The target is a phage head closure protein from Eubacteriales.

Target sequence: MWCDTLELGKLEIAVNDNGVEEETITTREVFCNEKSVTTNEYYQSSQNGNEIKIIFEVKQIDYEKEQFVLYENETYKIIRTYKTNSEDIELHCALKEGLA

Starting antibody Fv, with VH and VL each numbered sequentially: VH: QVQLQESGPGLVKPSQTLSLTCSFSGFSWSDPYAEVGWIRQPSGKGLEWLAYIDADNFKEYNPSLKSRLTISKDTSKNQVSLKITSVTAADTAVYFCARIIPRLFAYWGQGTLVTVSS VL: DIQMTQSTSSLSASVGDRVTITCRASQRINKYLAWYQQKPGKAVKLLIYYASKLYSGVPSRFSGSGSGTDYTLTISSLQQEDFATYFCQQNYDYPLTFGQGTKLEIK

A model of the two together, with the target as the first chain:
């Protein structure tokens, strides 16, 4: 269902005039479809010590290699992507726990 | 100021496990966006990305080496470790750790040479 | 895996010269391309990201360009401190991969 939305987050780190690092997240809202995590996807993520919690489908033209997804007050890290067809891409996401 | 320093054994015999440690300052594992990775450079050759680990303990490995690599972190010491099992002469290289700003290696250590020799 | 090729392994040049270093990807990488400088005894430095964006603190004589599979690093007026080895790296997809390097030497 393409009526749902998420925010794609891009981390930028820059050094200010005082030599101090400043971390910023810029976000863009895009349409999405939430998808179930398959058994194969769960198994592969668990072998690396990573856990996929959720999969989002977005349009390929909307994805610009952002690192994070903000969805329903949770922050996720995009750990891999799969192009499912010529127009769509899946974002396979793990929960970002360092913000808790 | 971000600084990273590698520590390794210098010389390792074939079939043994190579263990490397990266100590860093200027950022810490308490930064929720911290990422640190390992890169190696065989003599006279290009650079090869090996693995990274982030503040959430998410890890990625170069698939050509995945079965032999283990990356881990010590949050109390601002350290990252890399282990490579079953080493051969092909593993002789300078090993670098680097702070990652997603998919970019923004700050590097000076590297440590590891030689695999009988 | 995406292979990065720097066809020139070394270049000789003089202070003041304009130098161009090239890098080719085995597939289109949509400007997800970075340039690094390596000098003996010093930490590697990130120079350019996203093909053409100058990283913080990098002198303006460095510039990058390219699209698709073909990318270049240009040093507009070579300085003594610029003699080093330069690497490209794609950050389009994992595994992250580097070119073999181009050593810039004093003529």
């Amino acid at each position: 269902m393409w009526c749902d939305t998420l925010e794609l987050g891009k981390l930028e780190i820059a050094v200010n005039d005082n030599g101090v690092e400043e971390e910023t997240i810029t976000t863009r809202e895009v349409f999405c479809n939430e998808k179930s995590v398959t058994t194969n996807e769960y198994y592969q993520s668990s072998q690396n010590g990573n856990e996929i919690k959720i999969i989002f489908e977005v349009k390929q033209i909307d994805y610009e290699k952002e690192q994070f997804v903000l969805y329903e007050n949770e922050t996720y890290k995009i750990i891999r992507t799969y192009k499912t067809n010529s127009e769509d891409i899946e974002l396979h996401c793990a929960l970002k726990e360092g913000l808790a | 100021q971000v600084q990273l320093q590698e520590s390794g054994p210098g010389l390792v015999k074939p079939s043994q496990t190579l263990s490397l440690t990266c100590s860093f300052s200027g950022f810490s594992w308490s930064d929720p966006y911290a990422e640190v990775g390992w890169i190696r450079q065989p003599s006279g050759k290009g650079l090869e990305w090996l693995a990274y680990i982030d503040a959430d303990n998410f890890k990625e490995y170069n698939p050509s080496l995945k079965s032999r690599l283990t990356i881990s972190k010590d949050t109390s010491k601002n350290q990252v470790s890399l282990k490579i099992t079953s080493v051969t002469a092909a593993d002789t290289a300078v090993y670098f750790c680097a702070r990652i700003i997603p998919r970019l290696f923004a700050y590097w250590g000076q590297g440590t040479l590891v030689t695999v020799s009988s | 895996d995406i292979q990065m090729t720097q066809s020139t392994s070394s270049l000789s040049a003089s202070v003041g010269d304009r130098v161009t270093i090239t890098c080719r990807a085995s597939q289109r990488i949509n400007k997800y391309l970075a340039w690094y400088q390596q000098k003996p005894g010093k930490a590697v430095k990130l120079l350019i990201y996203y093909a053409s964006k100058l990283y913080s603190g990098v002198p303006s004589r460095f510039s990058g360009s390219g699209s698709g599979t073909d990318y270049t690093l240009t040093i507009s007026s070579l300085q003594q401190e610029d003699f080093a080895t330069y690497f490209c790296q794609q950050n389009y997809d994992y595994p992250l991969t580097f070119g073999q390097g181009t050593k810039l030497e004093i003529k």

All structures and outcomes here are computed rather than measured, with each effect judged by comparing predicted interfaces.

## VH 58 and 99

VH Phe58 rests against target Asn50, Lys77 and Ile79, while VH Arg99 forms salt bridges with target Glu21 and Glu23. What happens on changing phenylalanine 58 to tyrosine and arginine 99 to isoleucine?

Predicted affinity is far lower, and the starting design remains the running best. The variant cannot be placed reliably on the target. Losing a positive charge beside two glutamates is a plausible cause, although the paired changes cannot be separated here.

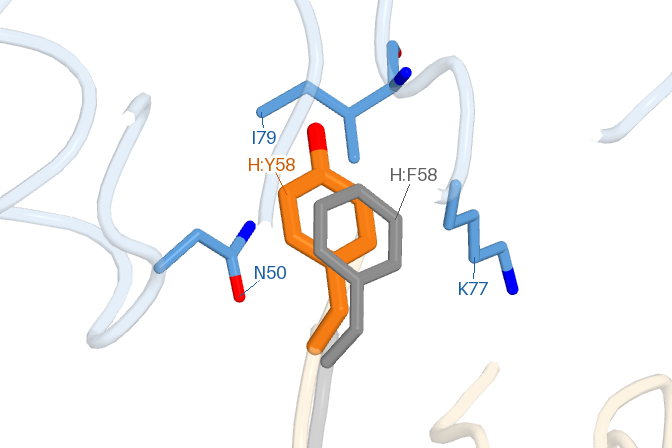
VH phenylalanine 58 (gray) to tyrosine (orange), overlaid on the earlier pose, with target Asn50, Lys77 and Ile79 (blue). Dashes in these pictures mark polar contacts in a single prediction; the text follows the consensus of the predictions, so the two can differ.

## VL 52

VL Ser52 makes no consistent contact with the target. What does changing serine 52 to threonine do?

It leaves predicted affinity about the same, so serine stays. Threonine also sits clear of the target, which probably explains why its extra methyl group matters little. Elsewhere, VH Tyr107 settles against target Glu21 without evident benefit.

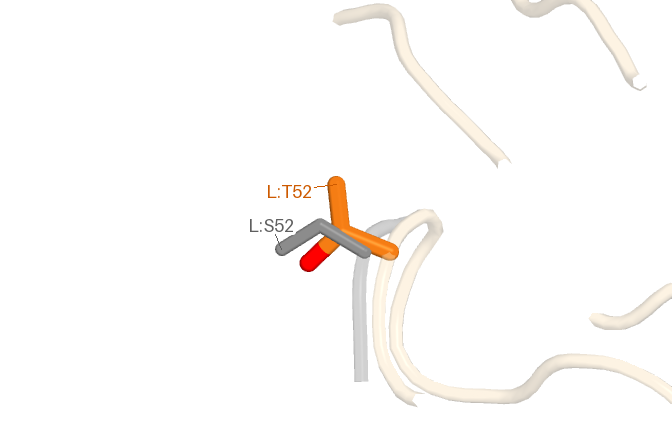
VL serine 52 to threonine, with no target residue near enough to draw.

## VL 55

VL Tyr55 only grazes target Ile13. How does the design respond to changing tyrosine 55 to arginine?

Predicted affinity is higher, and this variant becomes the running best. Arginine lies against target Glu21 and forms a salt bridge with it, while VH Ile101 gains contacts with target Leu11 and Glu23. The gain likely comes from replacing a little-used ring with a long, positive side chain that reaches an acidic patch.

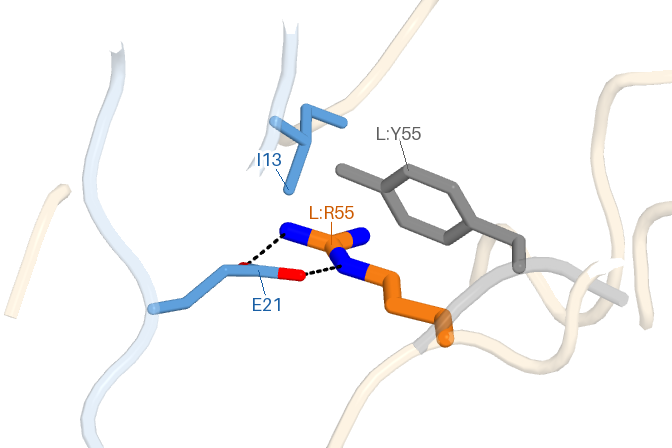
VL tyrosine 55 to arginine, with target Ile13 and Glu21.

## VH 33

The ring of VH Tyr33 sits among target Leu11, Ile25, Phe68, Lys96 and Leu99. What follows from changing tyrosine 33 to alanine?

The variant has lower predicted affinity and is set aside. Alanine just brushes target Leu11 and Leu99. Its methyl group seems too small to cover the largely hydrophobic surface that the ring occupies.

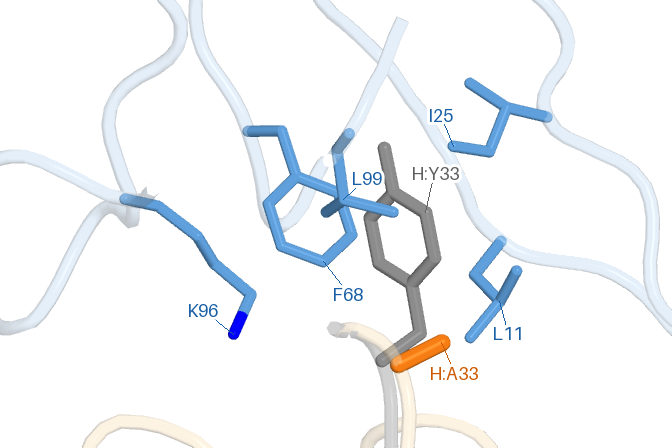
VH tyrosine 33 to alanine, with target Leu11, Ile25, Phe68, Lys96 and Leu99.

## VH 99 and VL 49

In the running best, VH Arg99 pairs with target Glu23, and the framework residue VL Tyr49 scarcely reaches target Ile13. What comes of changing arginine 99 to lysine and tyrosine 49 to tryptophan?

Together they give higher predicted affinity, and both are carried forward. Lysine keeps the salt bridge, the larger tryptophan ring presses against target Ile13, and VH Ile101 picks up a contact with target Glu12. Either a better-fitting charge or the added packing could be responsible.

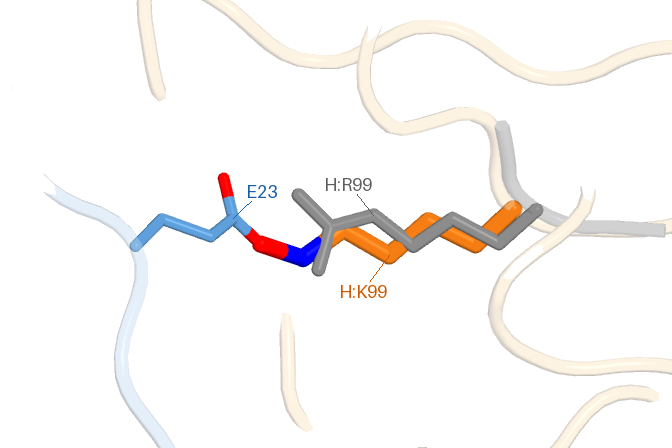
VH arginine 99 to lysine, with target Glu23.

## VH 32 and 33

VH Pro32 makes a backbone hydrogen bond to target Lys96, and VH Tyr33 contacts target Leu11, Ile25, Phe68 and Lys96. How does a variant fare with proline 32 to leucine and tyrosine 33 to leucine?

Its predicted affinity is lower, so neither change is kept. VH Leu32 retains the backbone bond and touches target Gly98. VH Leu33 meets target Leu11, Phe68 and Leu99 but misses Ile25 and Lys96, and VH Asp56 loses its hydrogen bond to the backbone of target Glu97. Given the alanine result, the missing ring is the likelier cause.

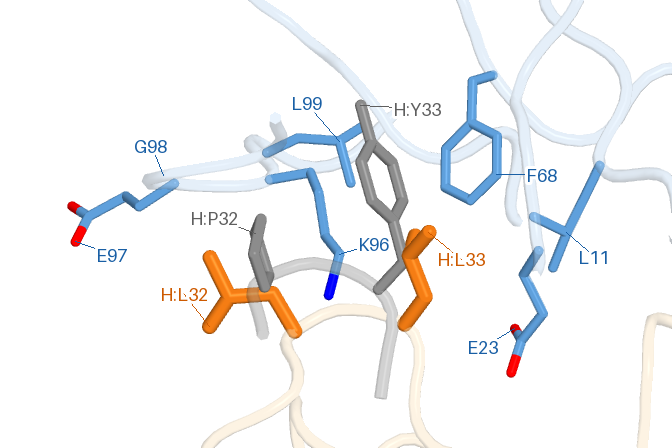
VH proline 32 to leucine and tyrosine 33 to leucine, with target residues including Leu11, Phe68, Lys96 and Gly98.

## VH 34

VH Ala34 has no lasting contact with the target. What is the effect of changing alanine 34 to leucine?

Predicted affinity comes out higher, and leucine joins the running best. It makes no regular target contact either, so the contacts do not explain the gain. One possibility is that the larger side chain steadies the loop carrying VH Tyr33.

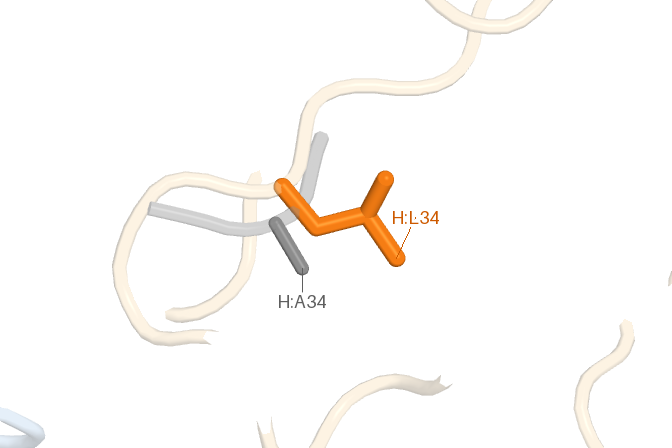
VH alanine 34 to leucine, with no target residue close enough to show.

## VH 102

VH Pro102 lies against target Leu11 and Gln67. What does the change of proline 102 to asparagine bring?

The result is higher predicted affinity and a new running best. Asparagine keeps both contacts and adds a hydrogen bond to the backbone of target Leu11. Next door, VH Arg103 trades a close approach to the positive charge of target Lys65 for a bond to its backbone. VH Tyr33 gains contact with target Leu11, while VH Ile101 loses target Glu12. The new hydrogen bonds and the eased repulsion probably account for the improvement.

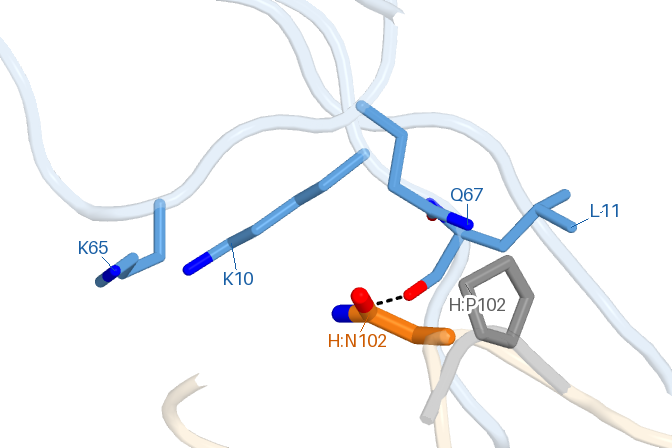
VH proline 102 to asparagine, with target Lys10, Leu11, Lys65 and Gln67.

## VH 102 again

VH Asn102 now touches target Leu11 and Gln67 and bonds to the Leu11 backbone. What happens on changing asparagine 102 to tyrosine?

Predicted affinity is lower, and asparagine stays. Tyrosine lies against target Lys10, Lys65 and Gln67 and bonds to the backbones of Glu64 and Lys65, but it leaves Leu11 behind. This suggests that a compact fit at target Leu11 is worth more than the contacts a bulky ring finds elsewhere.

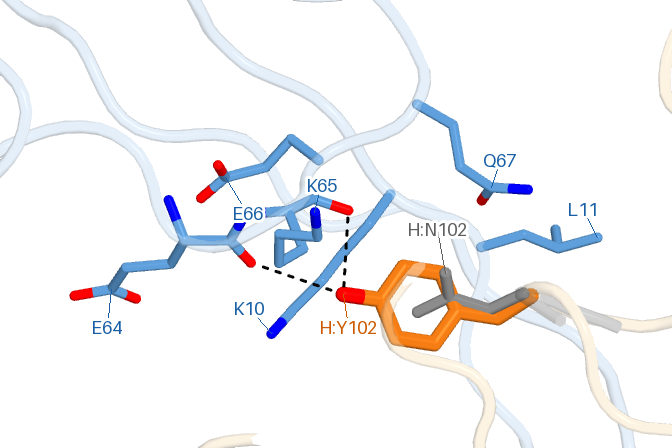
VH asparagine 102 to tyrosine, with target Lys10, Leu11 and Glu64 through Gln67.

## VH 54

VH Asp54 forms salt bridges with target Lys77 and Lys96. How does changing aspartate 54 to phenylalanine play out?

With phenylalanine, predicted affinity is lower, and the change is dropped. The ring touches target Phe68 and both lysines but cannot pair with their charges. The salt bridges from VH Glu35 to target Lys77 and from VH Asp56 to target Lys96 also disappear, so the aspartate appears to support a wider charged network.

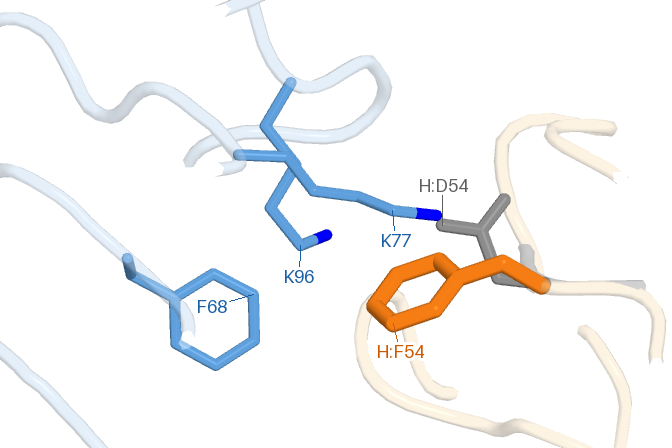
VH aspartate 54 to phenylalanine, with target Phe68, Lys77 and Lys96.

## VH 58

VH Phe58 contacts target Asn50, Lys77 and Ile79. What results from changing phenylalanine 58 to isoleucine?

Predicted affinity is essentially unchanged, and the running best keeps phenylalanine. Isoleucine holds on to target Lys77 and Ile79 and exchanges Asn50 for Ala94. Nearby, the VH Lys59 backbone bonds to target Asn50, and VH Glu60 and Tyr61 engage target Asn48. These contacts may offset the loss of the ring.

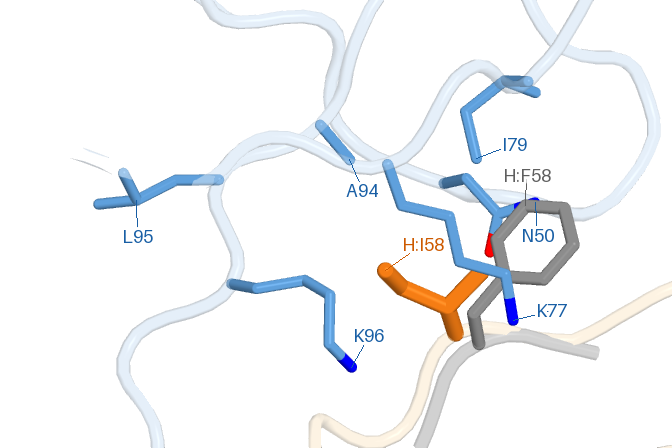
VH phenylalanine 58 to isoleucine, with target residues including Asn50, Lys77, Ile79 and Ala94.

## VL 49

VL Trp49 leans on target Ile13. What does changing tryptophan 49 to tyrosine, the starting residue, do?

There is no clear difference in predicted affinity, and tryptophan is retained. Tyrosine once more makes only glancing contact with target Ile13, so the extra packing seems to count for little. That points to VH Lys99 as the source of the earlier joint gain, though other positions have changed since.

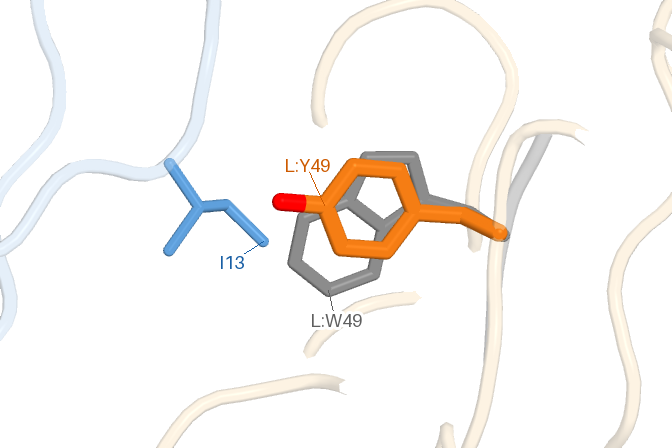
VL tryptophan 49 to tyrosine, with target Ile13.

## VH 99

VH Lys99 makes a salt bridge with target Glu23. How does the design respond to changing lysine 99 to asparagine?

Predicted affinity is much lower, so lysine stays. No dependable binding arrangement emerges for this variant. Asparagine is short and neutral, and the earlier variant with neutral isoleucine here fares similarly, which suggests that this position needs a positive charge able to reach target Glu23.

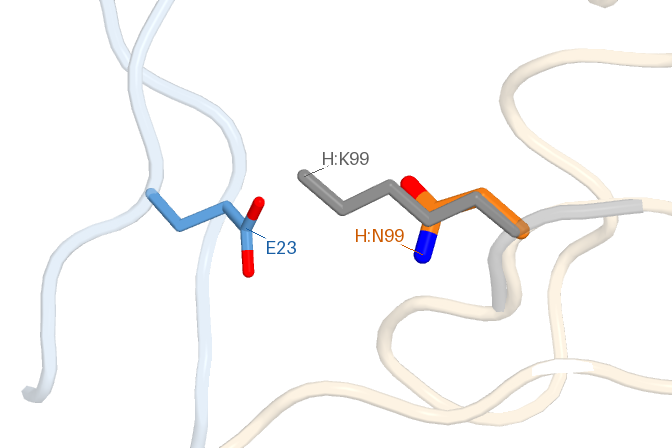
VH lysine 99 to asparagine, overlaid on the earlier pose, with target Glu23.

## VH 32

VH Pro32 bonds through its backbone to target Lys96. What follows from changing proline 32 to glutamine?

Predicted affinity holds about level, and proline remains. Glutamine makes the same bond, as leucine does, presumably because a backbone contact asks little of the side chain. This tolerance adds to the suspicion that VH position 33 is behind the loss in the double leucine variant.

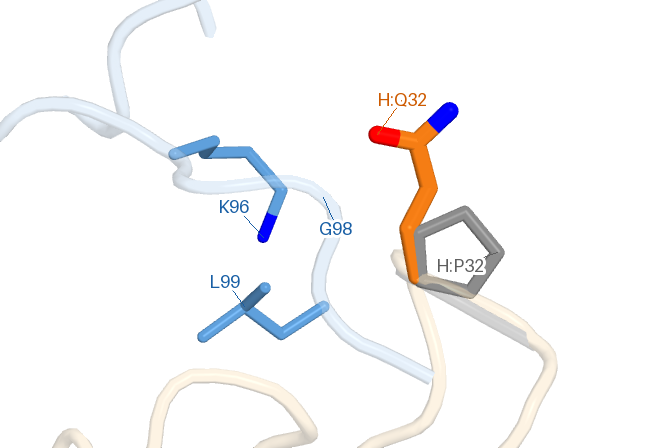
VH proline 32 to glutamine, with target Lys96, Gly98 and Leu99.

## VH 30

VH Ser30 lightly brushes target Leu99. What is the effect of changing serine 30 to valine?

The variant has about the same predicted affinity and is not adopted. Valine finds no consistent partner on the target. The position probably lies too near the rim of the interface for a small hydrophobic group to help.

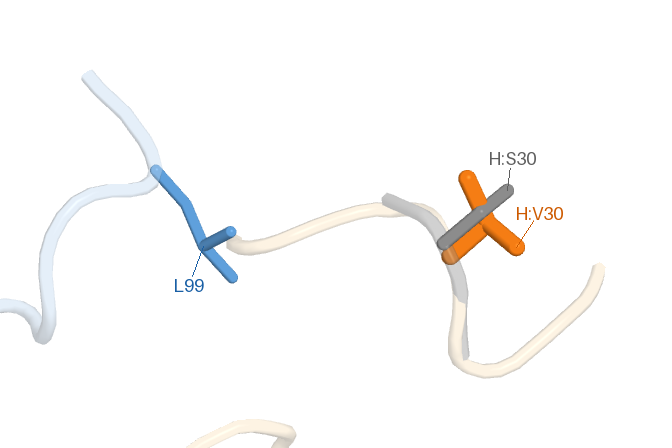
VH serine 30 to valine, with target Leu99.

## VH 103 and VL 32

VH Arg103 bonds to the backbone of target Lys65, while VL Tyr32 rests on that lysine and bonds to the backbone of target Glu64. What comes of changing arginine 103 to tryptophan and tyrosine 32 to tryptophan?

The pair gives lower predicted affinity, leaving the running best as it is. VH Trp103 has no stable hold on the target, and VL Trp32 keeps only the contact with target Lys65. The lost hydrogen bonds are a likely reason, but the share of each change is unknown.

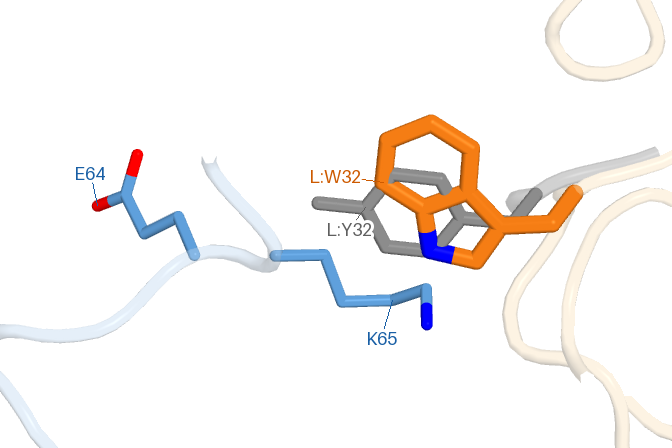
VL tyrosine 32 to tryptophan, with target Glu64 and Lys65.

## VL 55 again

VL Arg55 forms a salt bridge with target Glu21. What happens on changing arginine 55 to aspartate?

Predicted affinity is far lower, and arginine is kept. The modelled complex is too uncertain to reveal contacts. Aspartate would remove the salt bridge and bring a negative charge toward target Glu21. Since neutral tyrosine is tolerated here in the starting design, repulsion probably contributes.

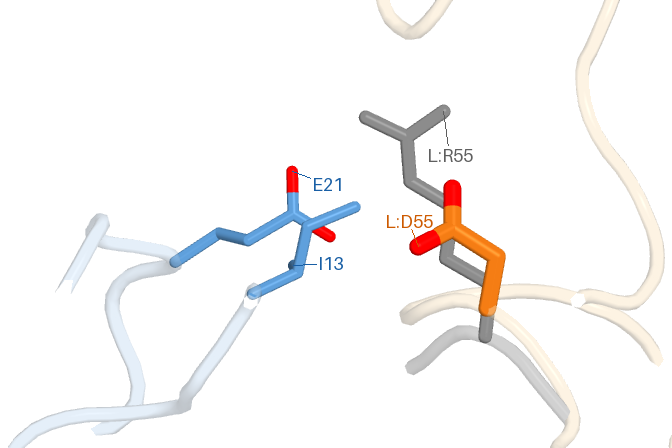
VL arginine 55 to aspartate, overlaid on the earlier pose, with target Ile13 and Glu21.

## The resulting design

Which design is best overall?

It is the variant that introduces VH proline 102 to asparagine. It also carries VH alanine 34 to leucine, VH arginine 99 to lysine, VL tyrosine 49 to tryptophan and VL tyrosine 55 to arginine. Its interface is modelled with confidence, and its predicted affinity is far higher than that of the starting design.

Its sequence: VH: QVQLQESGPGLVKPSQTLSLTCSFSGFSWSDPYLEVGWIRQPSGKGLEWLAYIDADNFKEYNPSLKSRLTISKDTSKNQVSLKITSVTAADTAVYFCAKIINRLFAYWGQGTLVTVSS VL: DIQMTQSTSSLSASVGDRVTITCRASQRINKYLAWYQQKPGKAVKLLIWYASKLRSGVPSRFSGSGSGTDYTLTISSLQQEDFATYFCQQNYDYPLTFGQGTKLEIK

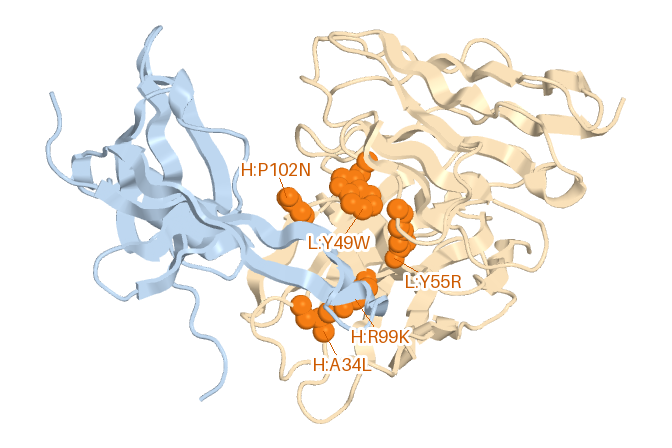
The whole final complex, with the target in pale blue, the binder in pale orange and side chains that differ from the start as orange spheres.

## What the target wants

What do the predictions favor in a binder?

They favor matching charges on two patches. Target Glu21 and Glu23 call for long, positive side chains, with arginine at VL 55 and lysine at VH 99. Target Lys77 and Lys96 call for aspartate at VH 54, flanked by VH Glu35 and Asp56.

They also favor an aromatic ring at VH 33 over target Leu11, Ile25 and Phe68, and a compact, polar asparagine at VH 102 that bonds to the target backbone. VH Arg103 and VL Tyr32 add further backbone bonds and are best kept as a pair. Leucine is preferred to alanine at VH 34 despite making no steady contact, while VH 30, 32 and 58 and VL 49 and 52 tolerate the single changes tried.

The predictions argue most strongly against removing the positive charge at VH 99 or reversing it at VL 55. They also discourage shrinking VH Tyr33 and trading well-placed salt bridges or hydrogen bonds for aromatic bulk.